# Mutating a minibinder against a Brevibacillus redoxin domain-containing protein

Target sequence: MRVIQALYKYALPSTDGVRVSCGELLRDANGLVLVSFPFAFTETSEQALAWFRDHYSQFAEKNYRVVGLSVENVFTLKALREKLHLPYHLHSDANREVSRSLGILLPEVAGVRDVTDCSVLFVDRLRHIRRWTYGGGASDFERIQRELVKSEWVSA

Starting binder, 91 residues: MTVQELAKIMQEVLEEMGGTRDREEIRKLAKEKVDGKIMDKSTYENIFKASIEVVDKIMAQNLSPDEADRQLEILTDIAEILLEIWKERNQ

Folding the sequences together gives this model.
């Protein structure tokens, strides 16, 4: 299964109560920012999601769609979103359909196989994908944001 | 150029490429298809919109995974090249 096809083929459960594909999200956005994380409620995952919460307006102003992505089930993700007061939604890839195609599955983390890694992906309007890993410090996300800008299709 | 005009051009170039991914040939065909056409500011945005419409058509065709992937890759090349042509004309 190829990456571009997976973006359109698989509609994932979202914390907003619907199933939606990445392709649907890109239809009326200038880009898609996917924040991949392994497990809900870990310090590293919460720091990543909180950084994008705290800097959300910078992405929203550019009409970028921010979405968290994890192999956790959507009910766990809903609780996580509520805990962190995220202004964006989380998508559940419990069946590893999109994440496998994106190449962001770690073989094993804490005894669980095929778990979404610690990375941020940017999908532009022509379906080009860039990926950056993160460790947990704010400097990682600041670097990722600067590199994301280099990946943009600039408005005319 | 309208979304409809651009989507038609993208589909025509896709068909003429016959599954061959060759950016130089795509550029030649795209230049021919837009020769004499006005590529104004609205055309820039409409290239992105047309690309999405053609993705929808490719995904609806029930192609094999390998065929669909190839069509989508060529479509991305076509859209990029049309944006490059737009930039050349609007410098």
């Amino acid at each position: 299964m190829r990456v571009i096809q997976a973006l359109y083929k698989y509609a994932l459960p979202s914390t907003d109560g619907v199933r939606v594909s990445c392709g649907e999200l890109l239809r009326d956005a200038n880009g898609l920012v996917l924040v991949s994380f392994p497990f809900a409620f870990t310090e590293t995952s919460e720091q990543a999601l909180a950084w994008f919460r705290d800097h959300y307006s910078q992405f929203a102003e550019k009409n970028y769609r921010v979405v968290g992505l994890s192999v956790e089930n959507v009910f766990t993700l809903k609780a996580l979103r509520e805990k962190l007061h995220l202004p964006y939604h989380l998508h559940s890839d419990a069946n590893r359909e999109v994440s496998r195609s994106l190449g962001i599955l770690l073989p094993e983390v804490a005894g669980v196989r095929d778990v979404t890694d610690c990375s941020v992906l940017f999908v532009d309007r022509l379906r080009h994908i860039r990926r950056w890993t993160y460790g947990g410090g704010a400097s990682d996300f600041e670097r990722i944001q600067r590199e994301l800008v280099k990946s943009e299709w600039v408005s005319a | 150029m309208t979304v409809q005009e651009l989507a038609k051009i993208m589909q025509e170039v896709l068909e003429e490429m016959g599954g061959t991914r060759d950016r130089e040939e795509i550029r030649k065909l795209a230049k021919e298809k837009v020769d004499g056409k006005i590529m104004d500011k609205s055309t820039y945005e409409n290239i992105f919109k047309a690309s999405i419409e053609v993705v929808d058509k490719i995904m609806a065709q029930n192609l094999s995974p390998d065929e669909a992937d190839r069509q989508l890759e060529i479509l991305t090349d076509i859209a990029e090249i049309l944006l490059e042509i737009w930039k050349e004309r609007n410098q």

The binder meets the target through its own helices 3 and 4. The target's site includes helical residues Ile4, Gln5, Tyr8, Lys9 and Arg27, a loop-to-strand stretch from Arg125 to His128, and the tail from Trp153 to Ala156.

All structures and binding effects here are computed, and none has been tested experimentally. Each step mutates the parent sequence, the best binder up to that point.

## Step 1: Phe48Asp

Phe48, in binder helix 3, rests against target Arg125, Leu126 and Trp153. What happens when aspartate replaces it?

Result: The modelled interaction gets far weaker, and the parent stays. The variant cannot be placed reliably on the target. Probably a small, charged group cannot replace a ring among these largely nonpolar surfaces.

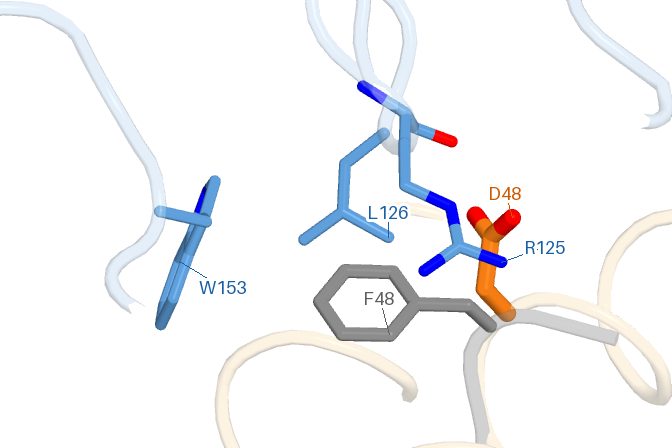
Phe48Asp overlaid on the parent's pose, with the old side chain gray, the new one orange, and target Arg125, Leu126 and Trp153 blue. Throughout, dashed lines are the polar contacts of just the one model drawn; the discussion ignores those that don't recur across predictions.

## Step 2: Tyr44Gln

Binder Tyr44, in helix 3, lies against target Ser155 and Ala156. How does glutamine compare?

Result: Predicted binding is about the same, so Tyr44 stays. Gln44 only grazes the target's tail, suggesting that the ring contributes little.

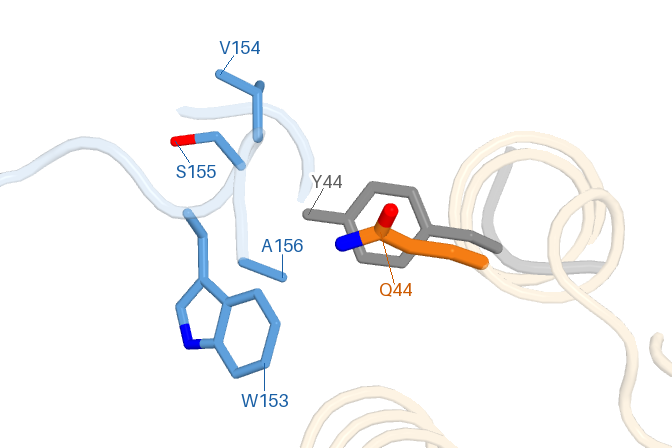
Tyr44Gln beside target residues Trp153 to Ala156.

## Step 3: Tyr44Arg

What if the same tyrosine, next to target Ser155 and Ala156, becomes a positively charged arginine?

Result: Again the modelled interaction hardly changes, and the parent is kept. Arg44 hydrogen-bonds to the backbone of target Val154, apparently an even trade for the ring's contacts.

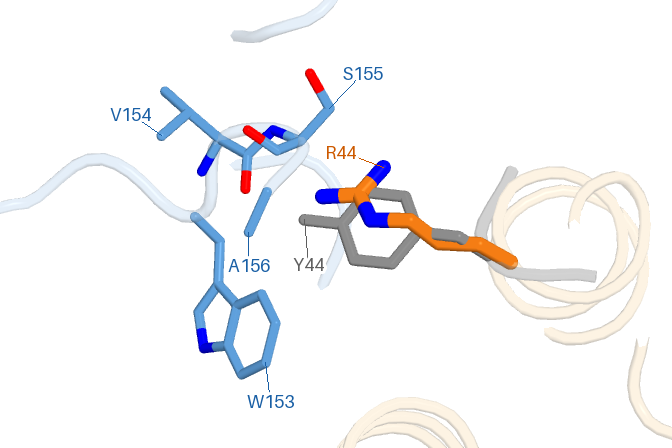
Tyr44Arg with target Trp153, Val154, Ser155 and Ala156.

## Step 4: Ile52Phe

Ile52, in binder helix 3, touches target Arg27. What does a larger, aromatic residue do here?

Result: Predicted strength holds level, and Ile52 remains. Phe52 reaches target Tyr8 and Leu26 as well as Arg27. There seems to be room for a ring, but the wider contact brings no clear gain.

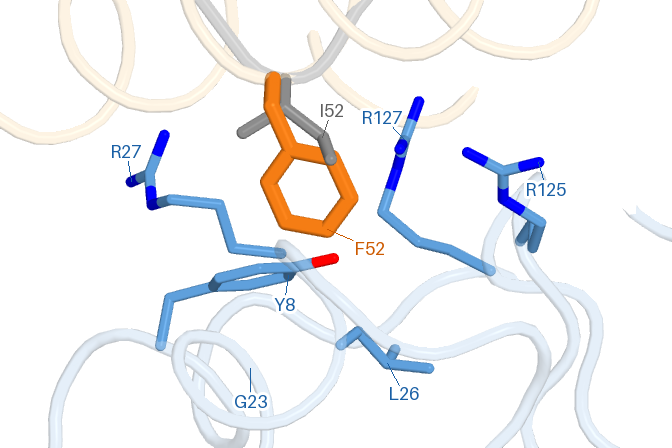
Ile52Phe among target residues including Tyr8, Leu26 and Arg27.

## Step 5: Ser51Ala

Binder Ser51, in helix 3, hydrogen-bonds to target Arg127. What follows from removing its hydroxyl?

Result: The modelled interaction gets weaker, so serine stays. Ala51 makes no lasting contact, and binder Val55 also loses touch with Arg127. The arginine probably benefits from a polar partner here.

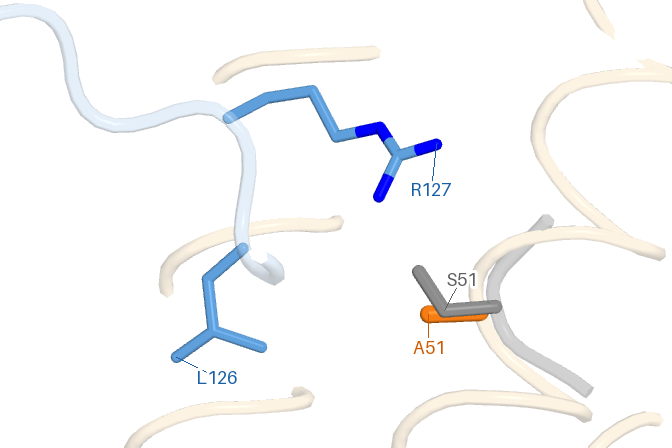
Ser51Ala near target Leu126 and Arg127.

## Step 6: Asp56Glu

Asp56, in binder helix 3, forms a salt bridge with target Arg27. How does glutamate, with the same charge and one more carbon, fare?

Result: Predicted binding weakens sharply, and the mutation is dropped. No dependable bound arrangement emerges. The salt bridge may need aspartate's shorter reach, though no contacts are available to explain so large an effect.

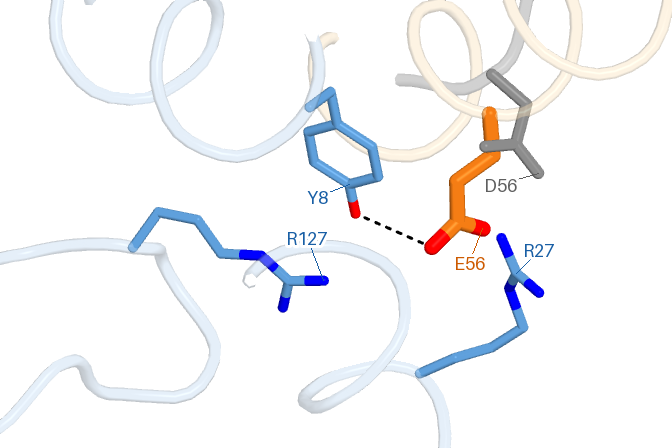
Asp56Glu with target Tyr8, Arg27 and Arg127.

## Step 7: Leu83Ala

Leu83, in binder helix 4, leans on target Trp153. What does trimming it to alanine do?

Result: The modelled interaction weakens, and Leu83 is retained. Ala83 falls short of the target, so the likely cost is lost hydrophobic contact with the tryptophan.

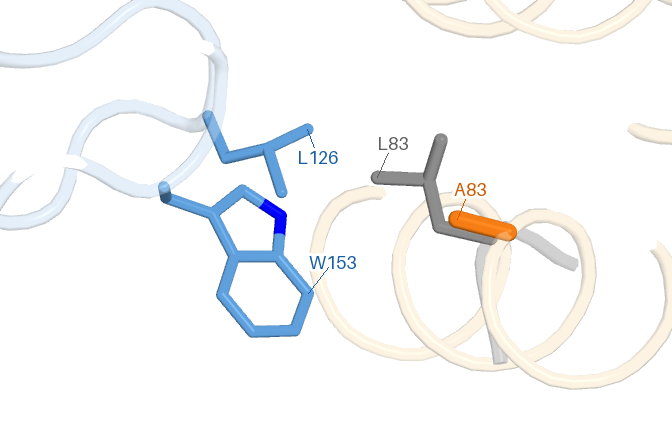
Leu83Ala beside target Leu126 and Trp153.

## Step 8: Pro65Asp

Pro65, in binder helix 4, makes a backbone hydrogen bond to target Gln5. What is the effect of aspartate here?

Result: The modelled interaction gets stronger, and this variant becomes the parent sequence. Asp65 keeps the backbone bond. Elsewhere, binder Glu73 forms a salt bridge with target Arg2, binder Asp69 hydrogen-bonds to Gln5, and binder Lys41 meets target Ala156. The gain may come from this resettling, or from adding negative charge near a basic part of the target.

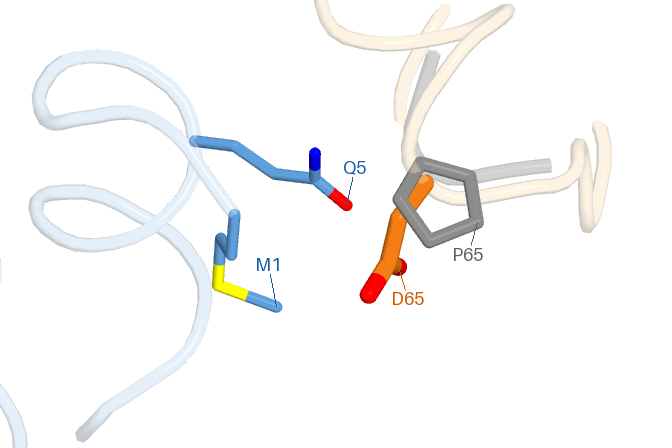
Pro65Asp with target Met1 and Gln5.

## Step 9: Lys41Val

Lys41, in binder helix 3, now touches target Ala156. What happens with a short, branched valine?

Result: Predicted binding gets weaker, so Lys41 stays. Val41 does not reach the target, and binder Asp69 loses its hydrogen bonds to target Arg2 and Gln5. Valine also suits helices less well than lysine, so the cause is uncertain.

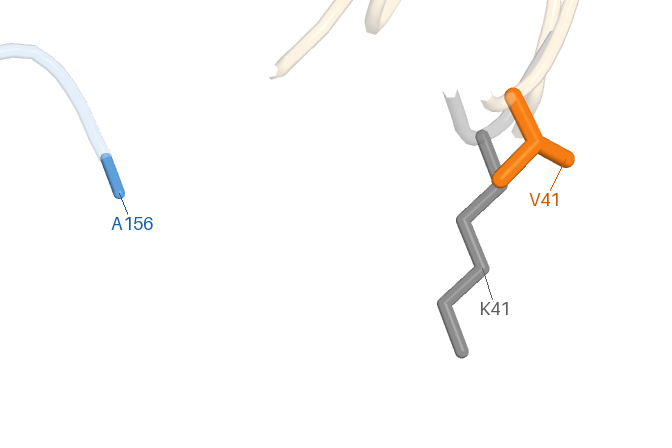
Lys41Val near target Ala156.

## Step 10: Ala79Tyr

Ala79, in binder helix 4, sits against target Leu126. How does the interface respond to tyrosine?

Result: The modelled interaction is much weaker, and the parent is unchanged. The variant finds no convincing position on the target. Where a methyl group already touches Leu126, a ring probably crowds the two surfaces apart.

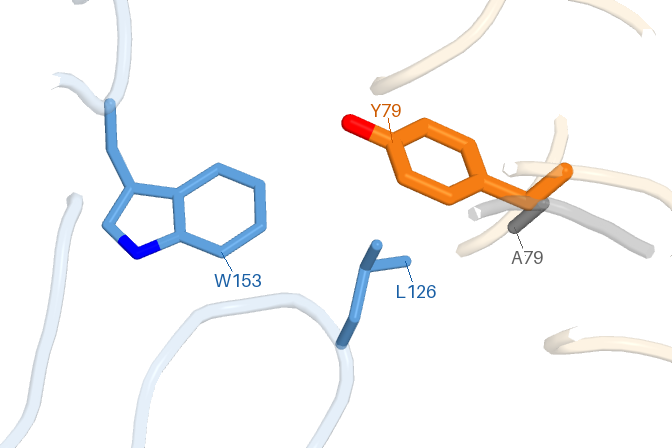
Ala79Tyr with target Leu126 and Trp153.

## Step 11: Ser51Leu

What if binder Ser51, the hydrogen-bond partner of target Arg127, becomes leucine?

Result: Binding is predicted to weaken, and serine is kept. Leu51 touches target Leu126 but cannot hydrogen-bond to Arg127. As with alanine, a nonpolar side chain seems a poor replacement for that polar link.

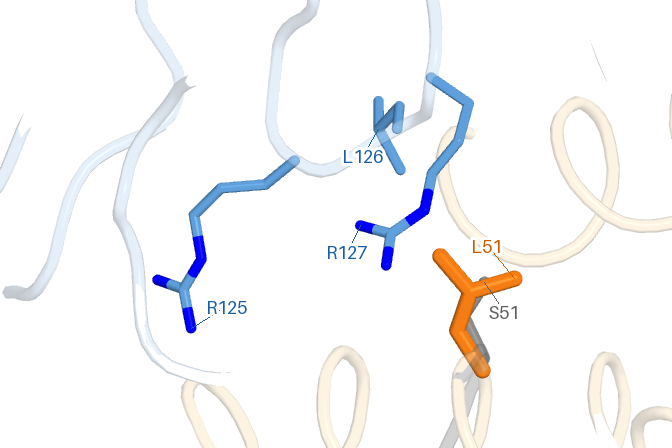
Ser51Leu beside target Arg125, Leu126 and Arg127.

## Step 12: Ala68Ser

Ala68, in binder helix 4, just brushes target Gln5. What does adding a hydroxyl do?

Result: Modelled strength is essentially unchanged, so Ala68 stays. Ser68 rests against Gln5 without a hydrogen bond, and either small residue appears to fit. Binder Lys41 loses target Ala156 at no net cost, suggesting that this contact alone does not explain step 9.

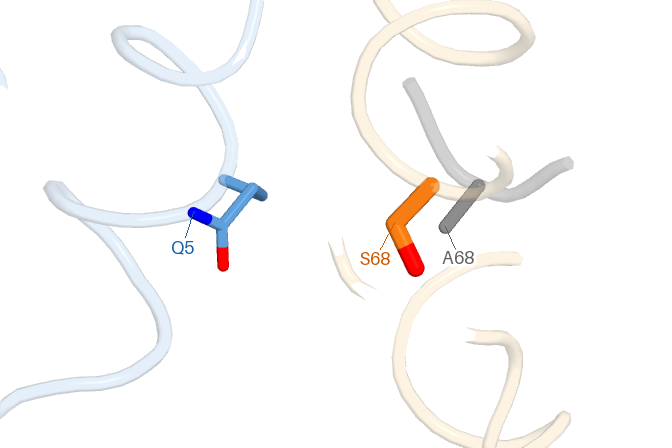
Ala68Ser next to target Gln5.

## Step 13: Phe48Tyr

Binder Phe48 contacts target Arg125, Leu126 and Trp153. How does tyrosine, the same ring with a hydroxyl, compare?

Result: The modelled interaction gets weaker, and Phe48 remains. Tyr48 keeps Arg125 and Leu126 but loses Trp153, while binder Ala79 parts from Leu126. The hydroxyl probably disturbs a snug nonpolar fit, consistent with the larger penalty for aspartate.

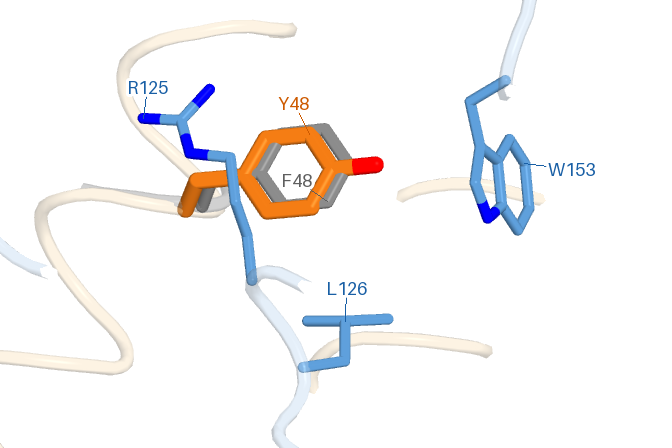
Phe48Tyr with target Arg125, Leu126 and Trp153.

## Step 14: Ser51Asp

Binder Ser51 still hydrogen-bonds to target Arg127. What happens when it becomes aspartate?

Result: The modelled interaction grows stronger, and this variant is the new parent sequence. Asp51 forms a salt bridge with Arg127 and touches target Leu126. Leucine also reached Leu126, so charge pairing is the likelier benefit. Binder Asp65 pairs with target Lys9 too, but it also did so in the weaker variants of steps 9 and 11.

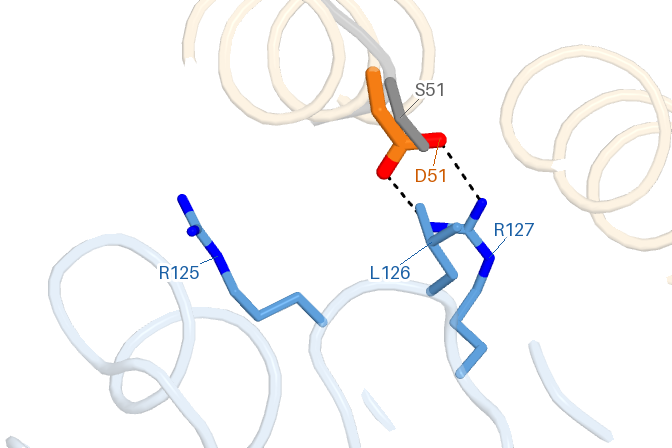
Ser51Asp beside target Arg125, Leu126 and Arg127.

## Step 15: Tyr44Leu

Binder Tyr44 continues to lie against target Ser155 and Ala156. What does leucine do in its place?

Result: Little changes in predicted binding, and tyrosine stays. Leu44 has no persistent target contact, and binder Phe48 and Trp86 lose touch with the tail. Together with glutamine and arginine, this suggests that position 44 is permissive.

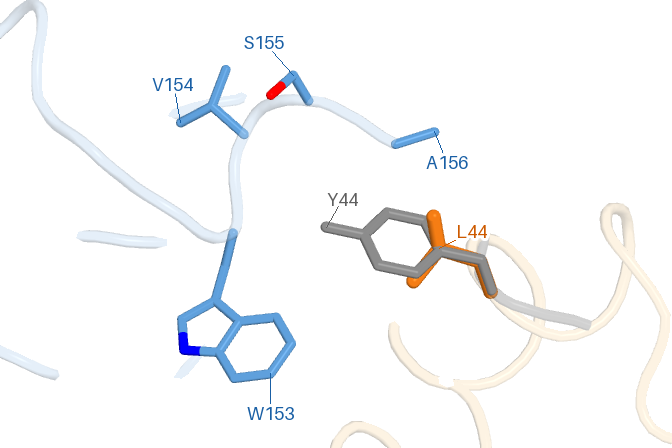
Tyr44Leu near target residues Trp153 to Ala156.

## Step 16: Leu72Phe

Leu72, in binder helix 4, nestles against target Ile4, Gln5 and Tyr8. How does phenylalanine fare there?

Result: The modelled interaction stays about level, so Leu72 is kept. Phe72 preserves those contacts and extends to target Arg127, while binder Tyr44 and Trp86 lose some contact with the tail. Either hydrophobic residue seems to cover this patch adequately.

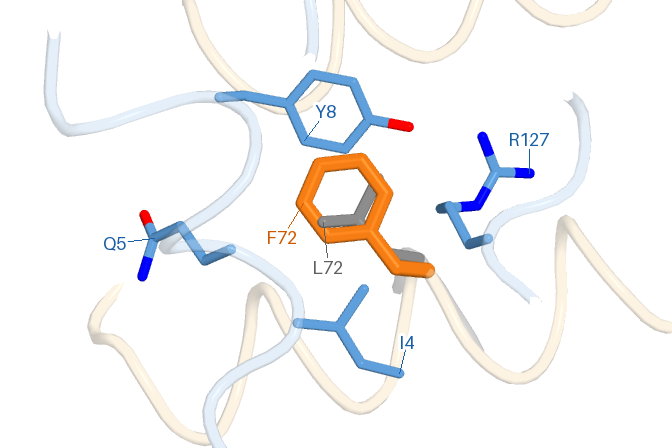
Leu72Phe with target Ile4, Gln5, Tyr8 and Arg127.

## The final design

The best design comes from step 14 and carries Pro65Asp and Ser51Asp. Its modelled interaction is far stronger than the starting binder's, and its interface is predicted with confidence.

Final sequence: MTVQELAKIMQEVLEEMGGTRDREEIRKLAKEKVDGKIMDKSTYENIFKADIEVVDKIMAQNLSDDEADRQLEILTDIAEILLEIWKERNQ

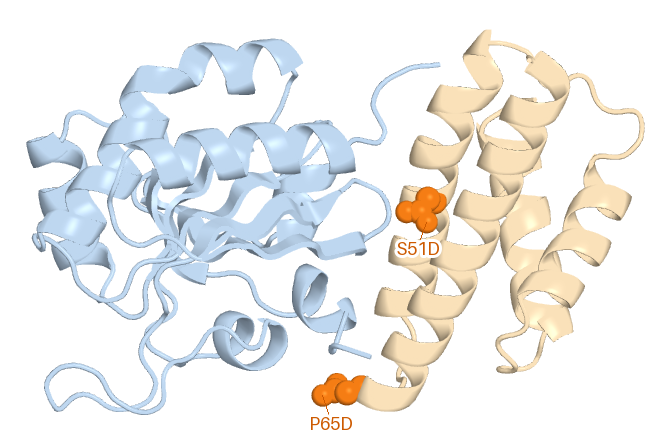
The final complex, with the target pale blue, the binder pale orange and the side chains that differ from the start as orange spheres.

## What this target wants from a binder

The predictions favor acidic side chains facing the target's basic residues. In the final model, binder Asp51 pairs with Arg127, Asp56 with Arg27, Asp65 with Lys9, and the never-mutated Glu45 with Arg125. Charge alone is not enough, since position 56 strongly prefers aspartate to glutamate.

Around target Leu126 and Trp153, they favor closely fitted nonpolar residues: phenylalanine at binder position 48, a small alanine at 79 and leucine at 83. Binder positions 52 and 72 accept either their aliphatic residue or phenylalanine, 68 accepts alanine or serine, and 44 tolerates varied chemistry.

The changes to avoid, by these predictions, are polar groups at binder position 48, nonpolar residues at 51, a longer acid at 56, a bulky ring at 79, trimming at 83 and valine at 41.